The target is glutamyl-tRNA amidotransferase from Paraburkholderia.

Target sequence: MTDSRSRSASTMRRDQRYQPHTTDSYRSPARVQGGTGCRECGAVYENGRWTWSANAEHTSQLVCPACRRILEHAPAGELWLESGAYLVAHHDEVVSLLRHESANEEKRHALERLMNIEEEAEGIRVTTTGPHTLRRLSEALVRAHHGHLSIEYRDGEGVLRARWSRQ

Starting nanobody, numbered sequentially along the chain: QVQLQESGGGLVQAGGSLRLSCAASGNISRLYYMGWYRQAPGKEREFVAAIDSKGNAAYADSVKGRFTISRDNAKNTVYLQMNSLKPEDTAVYYCASRSSRYWGQGTQVTVSS

The two are predicted to dock like this:
């Protein structure tokens, strides 16, 4: 767990989601001036959305919603791959698929990114900055490797959760 | 900071056996998926076998039935038992952490006819 942060009143990490002082900051657009750039990743706010405009000039700078989630360890999506014989046999293919699909999604939507692929004793945890990437990864996984997928969204958590397994 | 050290390679006659070991040290708490790969001269590195922390194992078709991967979590060591060795098994064998990209330096296995 590592991060780098912009300056504001600081908070603590872990499982609880950041709520009291910026309640919809990850979902709700702040008033952001067109041409504003993200000092962490270089995405630019244009025409009501964040994009990868290579030639845009930055009239001001802040930290975009995706980078804020990364810095604060606050994913919007979590995909759990259950450990088992299939995953052992196809581990590299599965991880490569997830990285490839998330990179494609990030090109299309600057705020939709892969955060981590982390091995654990009982499986692999995959986190994303947006729920759309989580859905795309889950769909790609099932199309390429089949298996059983369940998706759950709990109101109040702000995290889309999926579980995948194949024997 | 994980170090993987292979041992157990050597020269063996066709039909013989060898047991490779891969000892892990350093910050090893996250070595859940381990594997053996091999590379013959002039060839690409290829998958041989893998094992997860629960003991589920997978093998390349070319070694099924002859090779067995195992691990001893108390010793932080992964083993590759190689039986019925063939000249085409001649290669440098590498131990690796599959998702963390840690690799050992390799151990030579040479199978003579």
């Amino acid at each position: 767990m590592t991060d780098s942060r912009s300056r504001s009143a600081s908070t603590m990490r872990r499982d609880q989601r950041y709520q009291p002082h910026t309640t919809d900051s990850y979902r709700s657009p702040a008033r952001v001036q067109g041409g504003t750039g993200c000092r962490e990743c270089g995405a630019v706010y244009e025409n009501g959305r964040w994009t990868w405009s290579a030639n845009a000039e930055h009239t001001s700078q802040l930290v975009c919603p995706a980078c804020r989630r990364i810095l604060e360890h606050a994913p919007a999506g979590e995909l759990w791959l259950e450990s088992g014989a299939y995953l052992v046999a196809h581990h590299d293919e599965v991880v490569s698929l997830l990285r490839h699909e998330s990179a494609n999604e990030e090109k299309r939507h600057a705020l939709e990114r892969l955060m981590n692929i982390e091995e654990e004793a009982e499986g692999i945890r995959v986190t994303t900055t947006g729920p759309h990437t989580l859905r795309r990864l889950s769909e790609a996984l099932v199309r390429a490797h089949h298996g059983h997928l369940s998706i759950e969204y709990r109101d109040g958590e702000g995290v889309l959760r999926a579980r995948w397994s194949r024997q | 900071q994980v170090q993987l050290q292979e041992s157990g390679g050597g020269l063996v006659q066709a039909g013989g056996s060898l047991r490779l070991s891969c000892a892990a040290s350093g910050n090893i708490s996250r070595l859940y998926y381990m594997g053996w790969y091999r590379q013959a001269p002039g060839k690409e590195r290829e998958f041989v076998a893998a094992i997860d922390s629960k003991g589920n194992a997978a093998y390349a078709d070319s070694v099924k039935g002859r090779f067995t991967i195992s691990r001893d979590n108390a010793k932080n060591t992964v083993y590759l038992q190689m039986n019925s060795l063939k000249p085409e098994d001649t290669a440098v064998y590498y131990c690796a952490s599959r998702s963390s990209r840690y690799w050992g330096q390799g151990t030579q296995v040479t199978v003579s006819s």

All structures and binding outcomes here are computed predictions, not measurements.

The binder's Tyr33 hydrogen-bonds to target Ser83 and rests against His91, Glu119 and Ile124, while its Asp52 bonds to Ser83 and touches Val88. Is the Y33L+D52G variant predicted to bind the target more strongly?

No, it is predicted to bind more weakly, so the starting design remains the reference, the best so far on which each step builds. The variant cannot be placed reliably on the target. Losing both bonds to Ser83 may matter, but neither edit can be blamed alone.

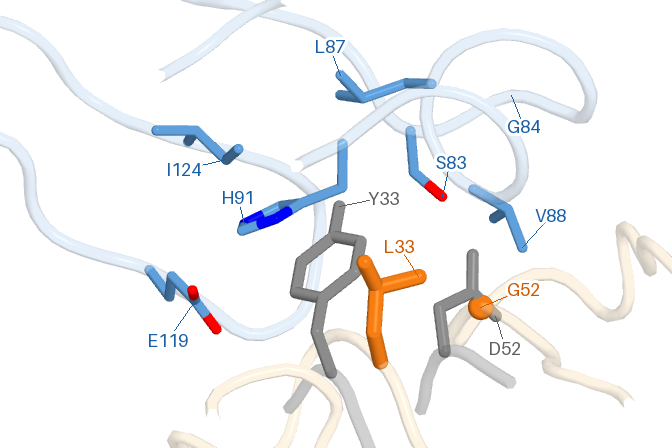
Y33L+D52G near target Ser83, Val88, His91 and Glu119, with old side chains gray, new ones orange and target residues blue. In every panel, a dashed line is a polar contact in that particular model; the text counts only contacts that most of the models share.

Would D52Y, replacing only the aspartate that meets target Ser83 and Val88, make the binder better?

Probably not; it looks worse and is dropped. Again the binding geometry is uncertain. A bulky ring may fit poorly where a short carboxylate accepts a hydrogen bond.

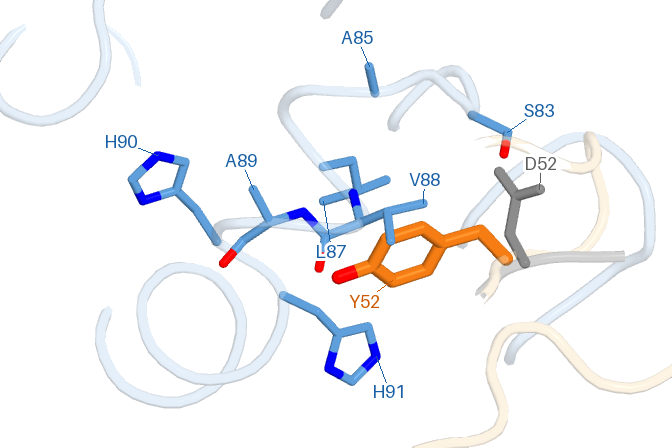
D52Y laid onto the earlier design's pose, near target Ser83, Leu87 and Val88.

The binder's Ala58 sits against Val88 and Ala89 in a target helix. Is A58G likely to strengthen binding?

Yes, predicted binding improves, and Gly58 joins the reference. Glycine only grazes target Ala85, Val88 and Ala89, but the binder's framework Phe47 now meets Ala89. Removing the methyl group may let the helix settle closer to the framework.

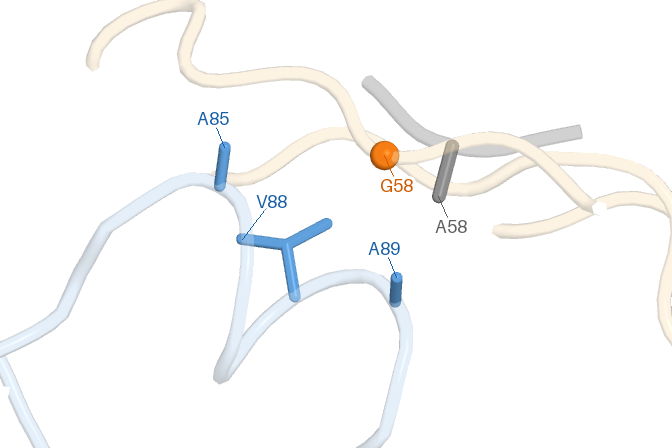
A58G beside target Ala85, Val88 and Ala89.

Next door in CDR2, Ala57 just brushes target Ala85 and Val88. Is the A57G variant predicted to bind more strongly?

No, it appears comparable, and the reference stands. Glycine keeps the same faint contacts, suggesting that the alanine's methyl group contributes little.

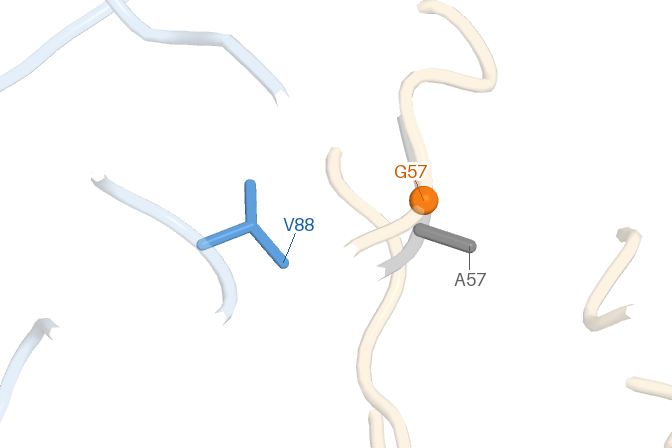
A57G near target Val88.

Would A57V, enlarging that same alanine at the fringe of target Ala85 and Val88, make the binder better?

Probably, yes, and Val57 is carried forward. The contacts remain faint and do not explain the gain. Valine's branched side chain might steady the local backbone.

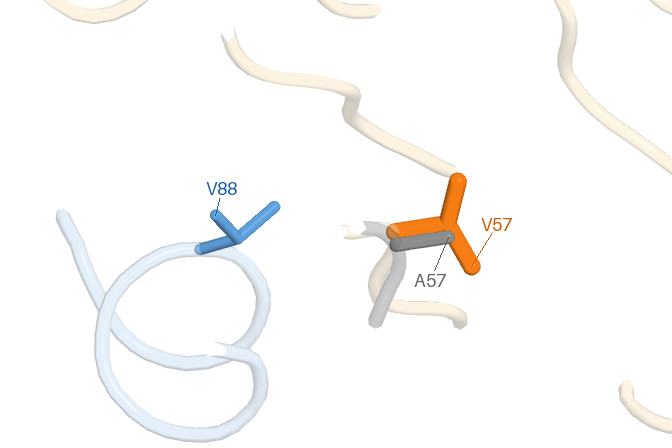
A57V near target Val88.

In CDR2, Ser53 hydrogen-bonds to the backbone of target Ala121, and Asn56 lies against target Gly84. Is S53W+N56M likely to strengthen binding?

No, the pair is expected to weaken it and is set aside. Trp53 touches Ala121 without the hydrogen bond, while Met56 spreads across Gly84, Ala85 and Val88. Elsewhere in the binder, Ser99 gains contact with target Glu119, Tyr33 trades Val88 for His91, and Phe47 leaves Ala89. The lost bond or shifted fit may outweigh the added contact, though the edits cannot be separated.

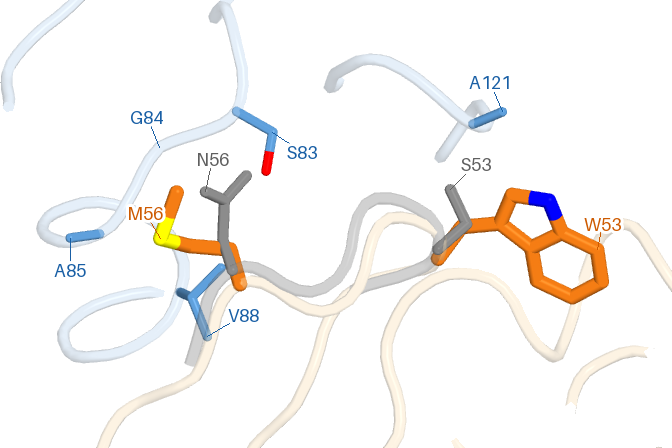
S53W+N56M near target Gly84, Ala85, Val88 and Ala121.

The binder's Val57 only skims target Ala85 and Val88. Is the V57F variant predicted to bind more strongly?

No, its modelled binding is weaker, so valine stays. The ring makes no more contact than valine does, although binder Ser99 gains contact with target Glu119. These contacts leave the loss unexplained; perhaps a compact, branched residue supports CDR2 better.

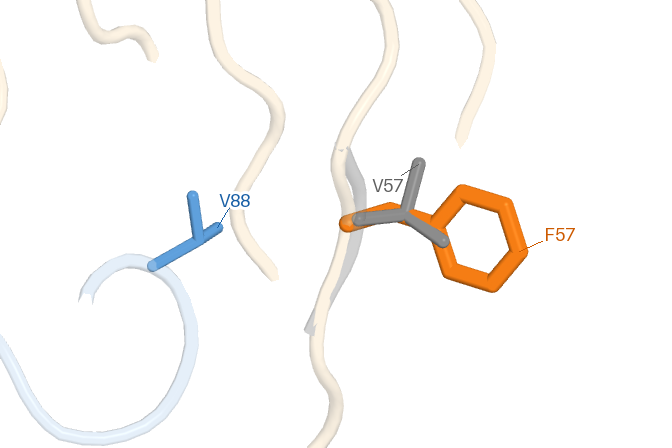
V57F near target Val88.

Arg98 in CDR3 forms a salt bridge with target Asp92 and a hydrogen bond to the backbone of Val88. It also lies against His91 and bonds to it through its own backbone. Would R98Y make the binder better?

Probably not; it looks unchanged, and arginine is kept. Tyrosine retains the Val88 bond and still leans on His91, but loses the salt bridge and the His91 bond. New contacts from binder Arg30 and Ser99 to target Glu119 may compensate.

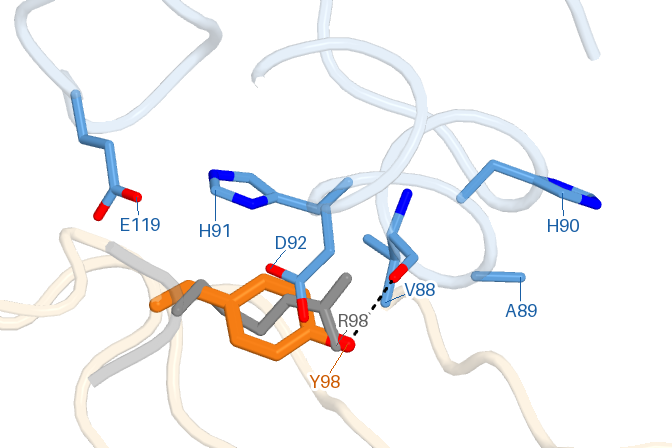
R98Y beside target Val88, His91 and Asp92.

In the reference, Tyr33 of CDR1 hydrogen-bonds to target Ser83 and touches Val88, Glu119 and Ile124. Is Y33F likely to strengthen binding?

Yes, stronger binding is predicted, and Phe33 enters the reference. The hydrogen bond disappears, but the ring nestles among target Ser83, Val88, His91, Glu119, Gly123 and Ile124. Without its hydroxyl, it seems to fit more snugly between the target's helix and strands.

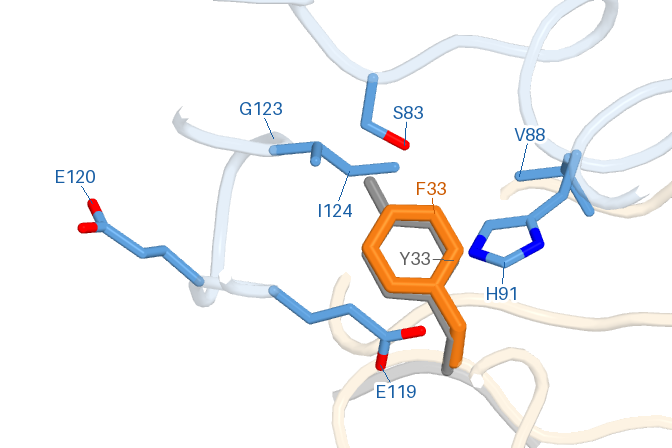
Y33F among target Ser83, Val88, His91, Glu119, Gly123 and Ile124.

The binder's Gly58 makes only glancing contact with target Val88 and Ala89. With Phe33 in place, is the G58A variant predicted to bind more strongly?

No, computed binding is weaker, and glycine remains. Alanine presses on both residues again, binder Asn56 reaches target Ala85 and Val88, and the Phe33 backbone bonds to target Glu119. Despite these additions, the methyl group may keep the helix from its best seating.

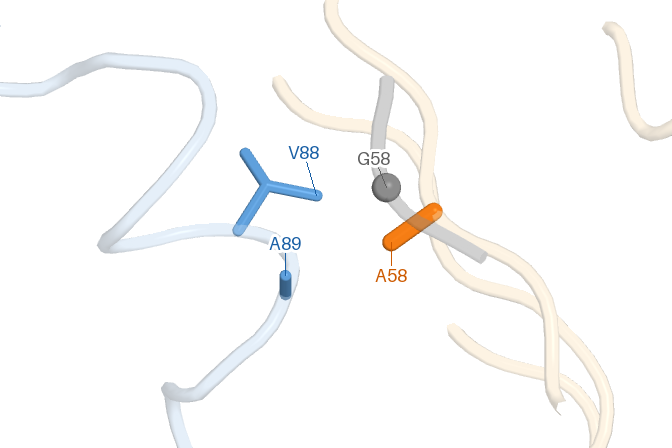
G58A beside target Val88 and Ala89.

Would V57T, at the valine that lightly brushes target Ala85 and Val88, make the binder better?

Probably not; it looks unchanged, and the reference keeps valine. Threonine's contacts are just as light. It shares valine's branched shape but is more polar, so shape may matter more here than hydrophobicity.

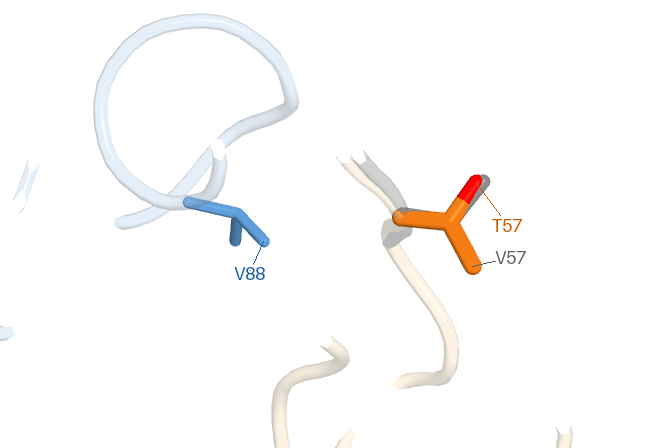
V57T near target Val88.

Tyr32 in CDR1 lies along target Glu119, Glu120 and Ala121, while the binder's Arg98 engages Val88, His91 and Asp92. Is Y32Q+R98N likely to strengthen binding?

No, it is predicted to weaken binding greatly, and neither edit is kept. Gln32 retains its neighbours and adds a bond to the Ala121 backbone, but Asn98 leaves the helix for Glu119. Binder Ser99 gains contacts with target Val95 and Glu119, and binder Ser100 bonds to Asp92. Asparagine may be too short to replace arginine, though losing the Tyr32 ring could also contribute.

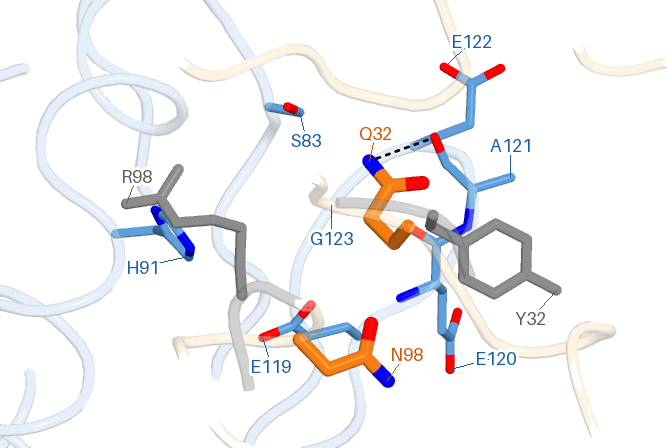
Y32Q+R98N near target His91, Glu119, Glu120 and Ala121.

The binder's Gly58 still scarcely meets target Val88 and Ala89. Is the G58S variant predicted to bind more strongly?

No, it is predicted to bind far more weakly and is discarded. Serine presses against both residues, binder Phe33 reaches target Leu87, and binder Arg101 comes close to the like-charged target Arg99. Crowding a hydroxyl against nonpolar side chains, together with that repulsion, may explain why serine costs more than alanine.

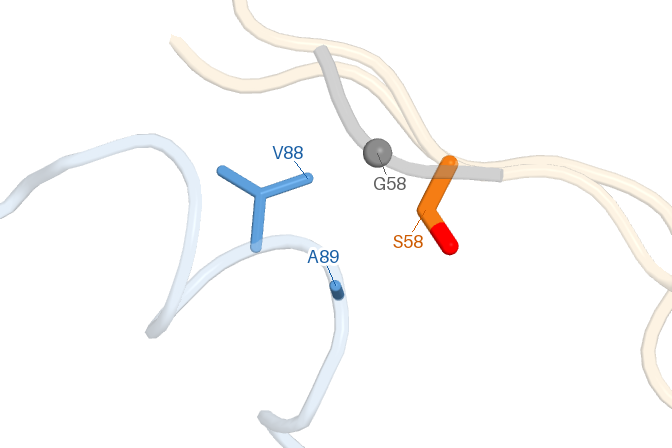
G58S beside target Val88 and Ala89.

Tyr59 in CDR2 grazes target Ala89, and Ser99 in CDR3 bonds through its backbone to target Glu119. Would Y59E+S99L make the binder better?

Probably, yes, and both edits join the reference. Leu99 keeps the backbone bond and lies across target Val95, Ile117, Glu118 and Glu119, while Glu59 still only grazes Ala89. Leucine's nonpolar contact is the more obvious explanation, but neither edit is tested alone.

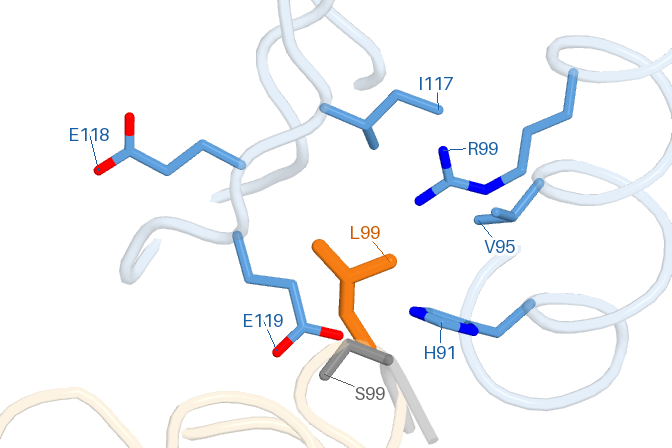
S99L near target Val95, Ile117, Glu118 and Glu119.

The binder's Val57 skims target Ala85 and Val88, and its Arg98 holds the Val88 backbone, His91 and Asp92. Is V57G+R98Y likely to strengthen binding?

No, predicted binding is much weaker, and the reference stands. Gly57 keeps the faint contacts, while Tyr98 touches only His91, losing both the hydrogen bond and the salt bridge. Binder Phe33 gains a backbone bond to target Glu119 and binder Ala50 meets Val88, but Asn56 parts from target Gly84. R98Y and Gly57 each look neutral in earlier steps, but that glycine replaces alanine, whereas this one gives up the more favorable valine. A looser CDR2 may compound the lost bonds.

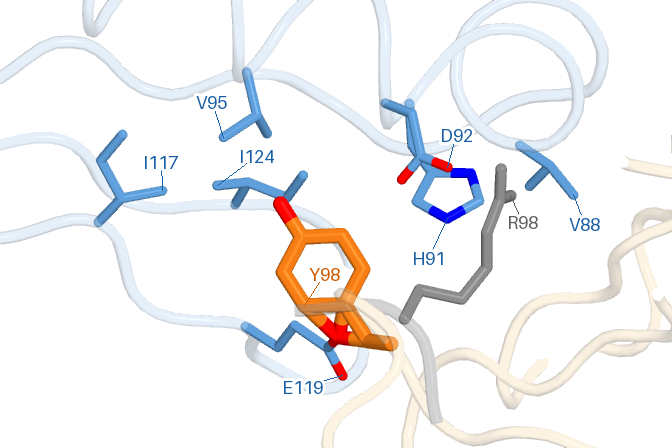
R98Y near target Val88, His91, Asp92 and Val95.

The best design overall carries Y33F+A57V+A58G+Y59E+S99L. It is predicted to bind far better than the start, with a confidently modelled interface.

Final sequence: QVQLQESGGGLVQAGGSLRLSCAASGNISRLYFMGWYRQAPGKEREFVAAIDSKGNVGEADSVKGRFTISRDNAKNTVYLQMNSLKPEDTAVYYCASRLSRYWGQGTQVTVSS

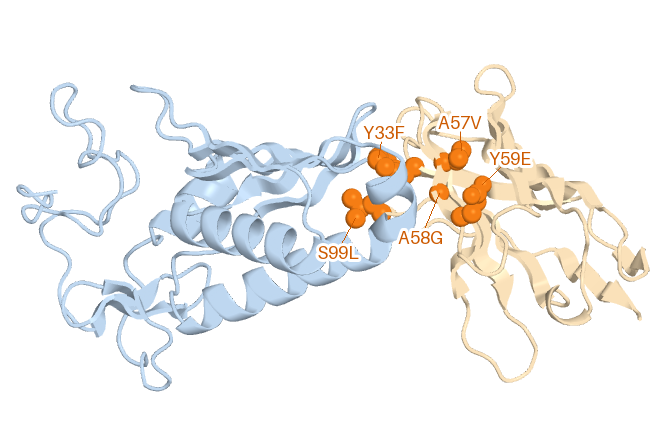
The final complex, with the target pale blue, the binder pale orange and side chains that differ from the start as orange spheres.

The predictions favor a binder that spans the target's helix around Val88 and its acidic stretch from Glu118 to Glu122. Between them, they favor phenylalanine at binder position 33, with a nonpolar leucine at 99 (tested only alongside Glu59) reaching target Val95 and Ile117. Position 98 suits a long side chain that bonds to the Val88 backbone, and arginine also pairs with target Asp92. Position 58 does best as glycine, and 57 as a compact, branched valine or threonine.

Around this core, the modelled interface retains salt bridges from binder Arg30 and Lys54 to target Glu118 and Glu122, and hydrogen bonds from binder Tyr37, Asp52 and Ser53 to target Asp92, Ser83 and Ala121, respectively. The binder's Tyr32 and Phe47 add aromatic contact. The predictions argue against even a small side chain at 58 and against bulky rings at 52 or 57. Less certainly, because the evidence comes from paired edits, they also discourage tryptophan at 53 and a short residue at 98.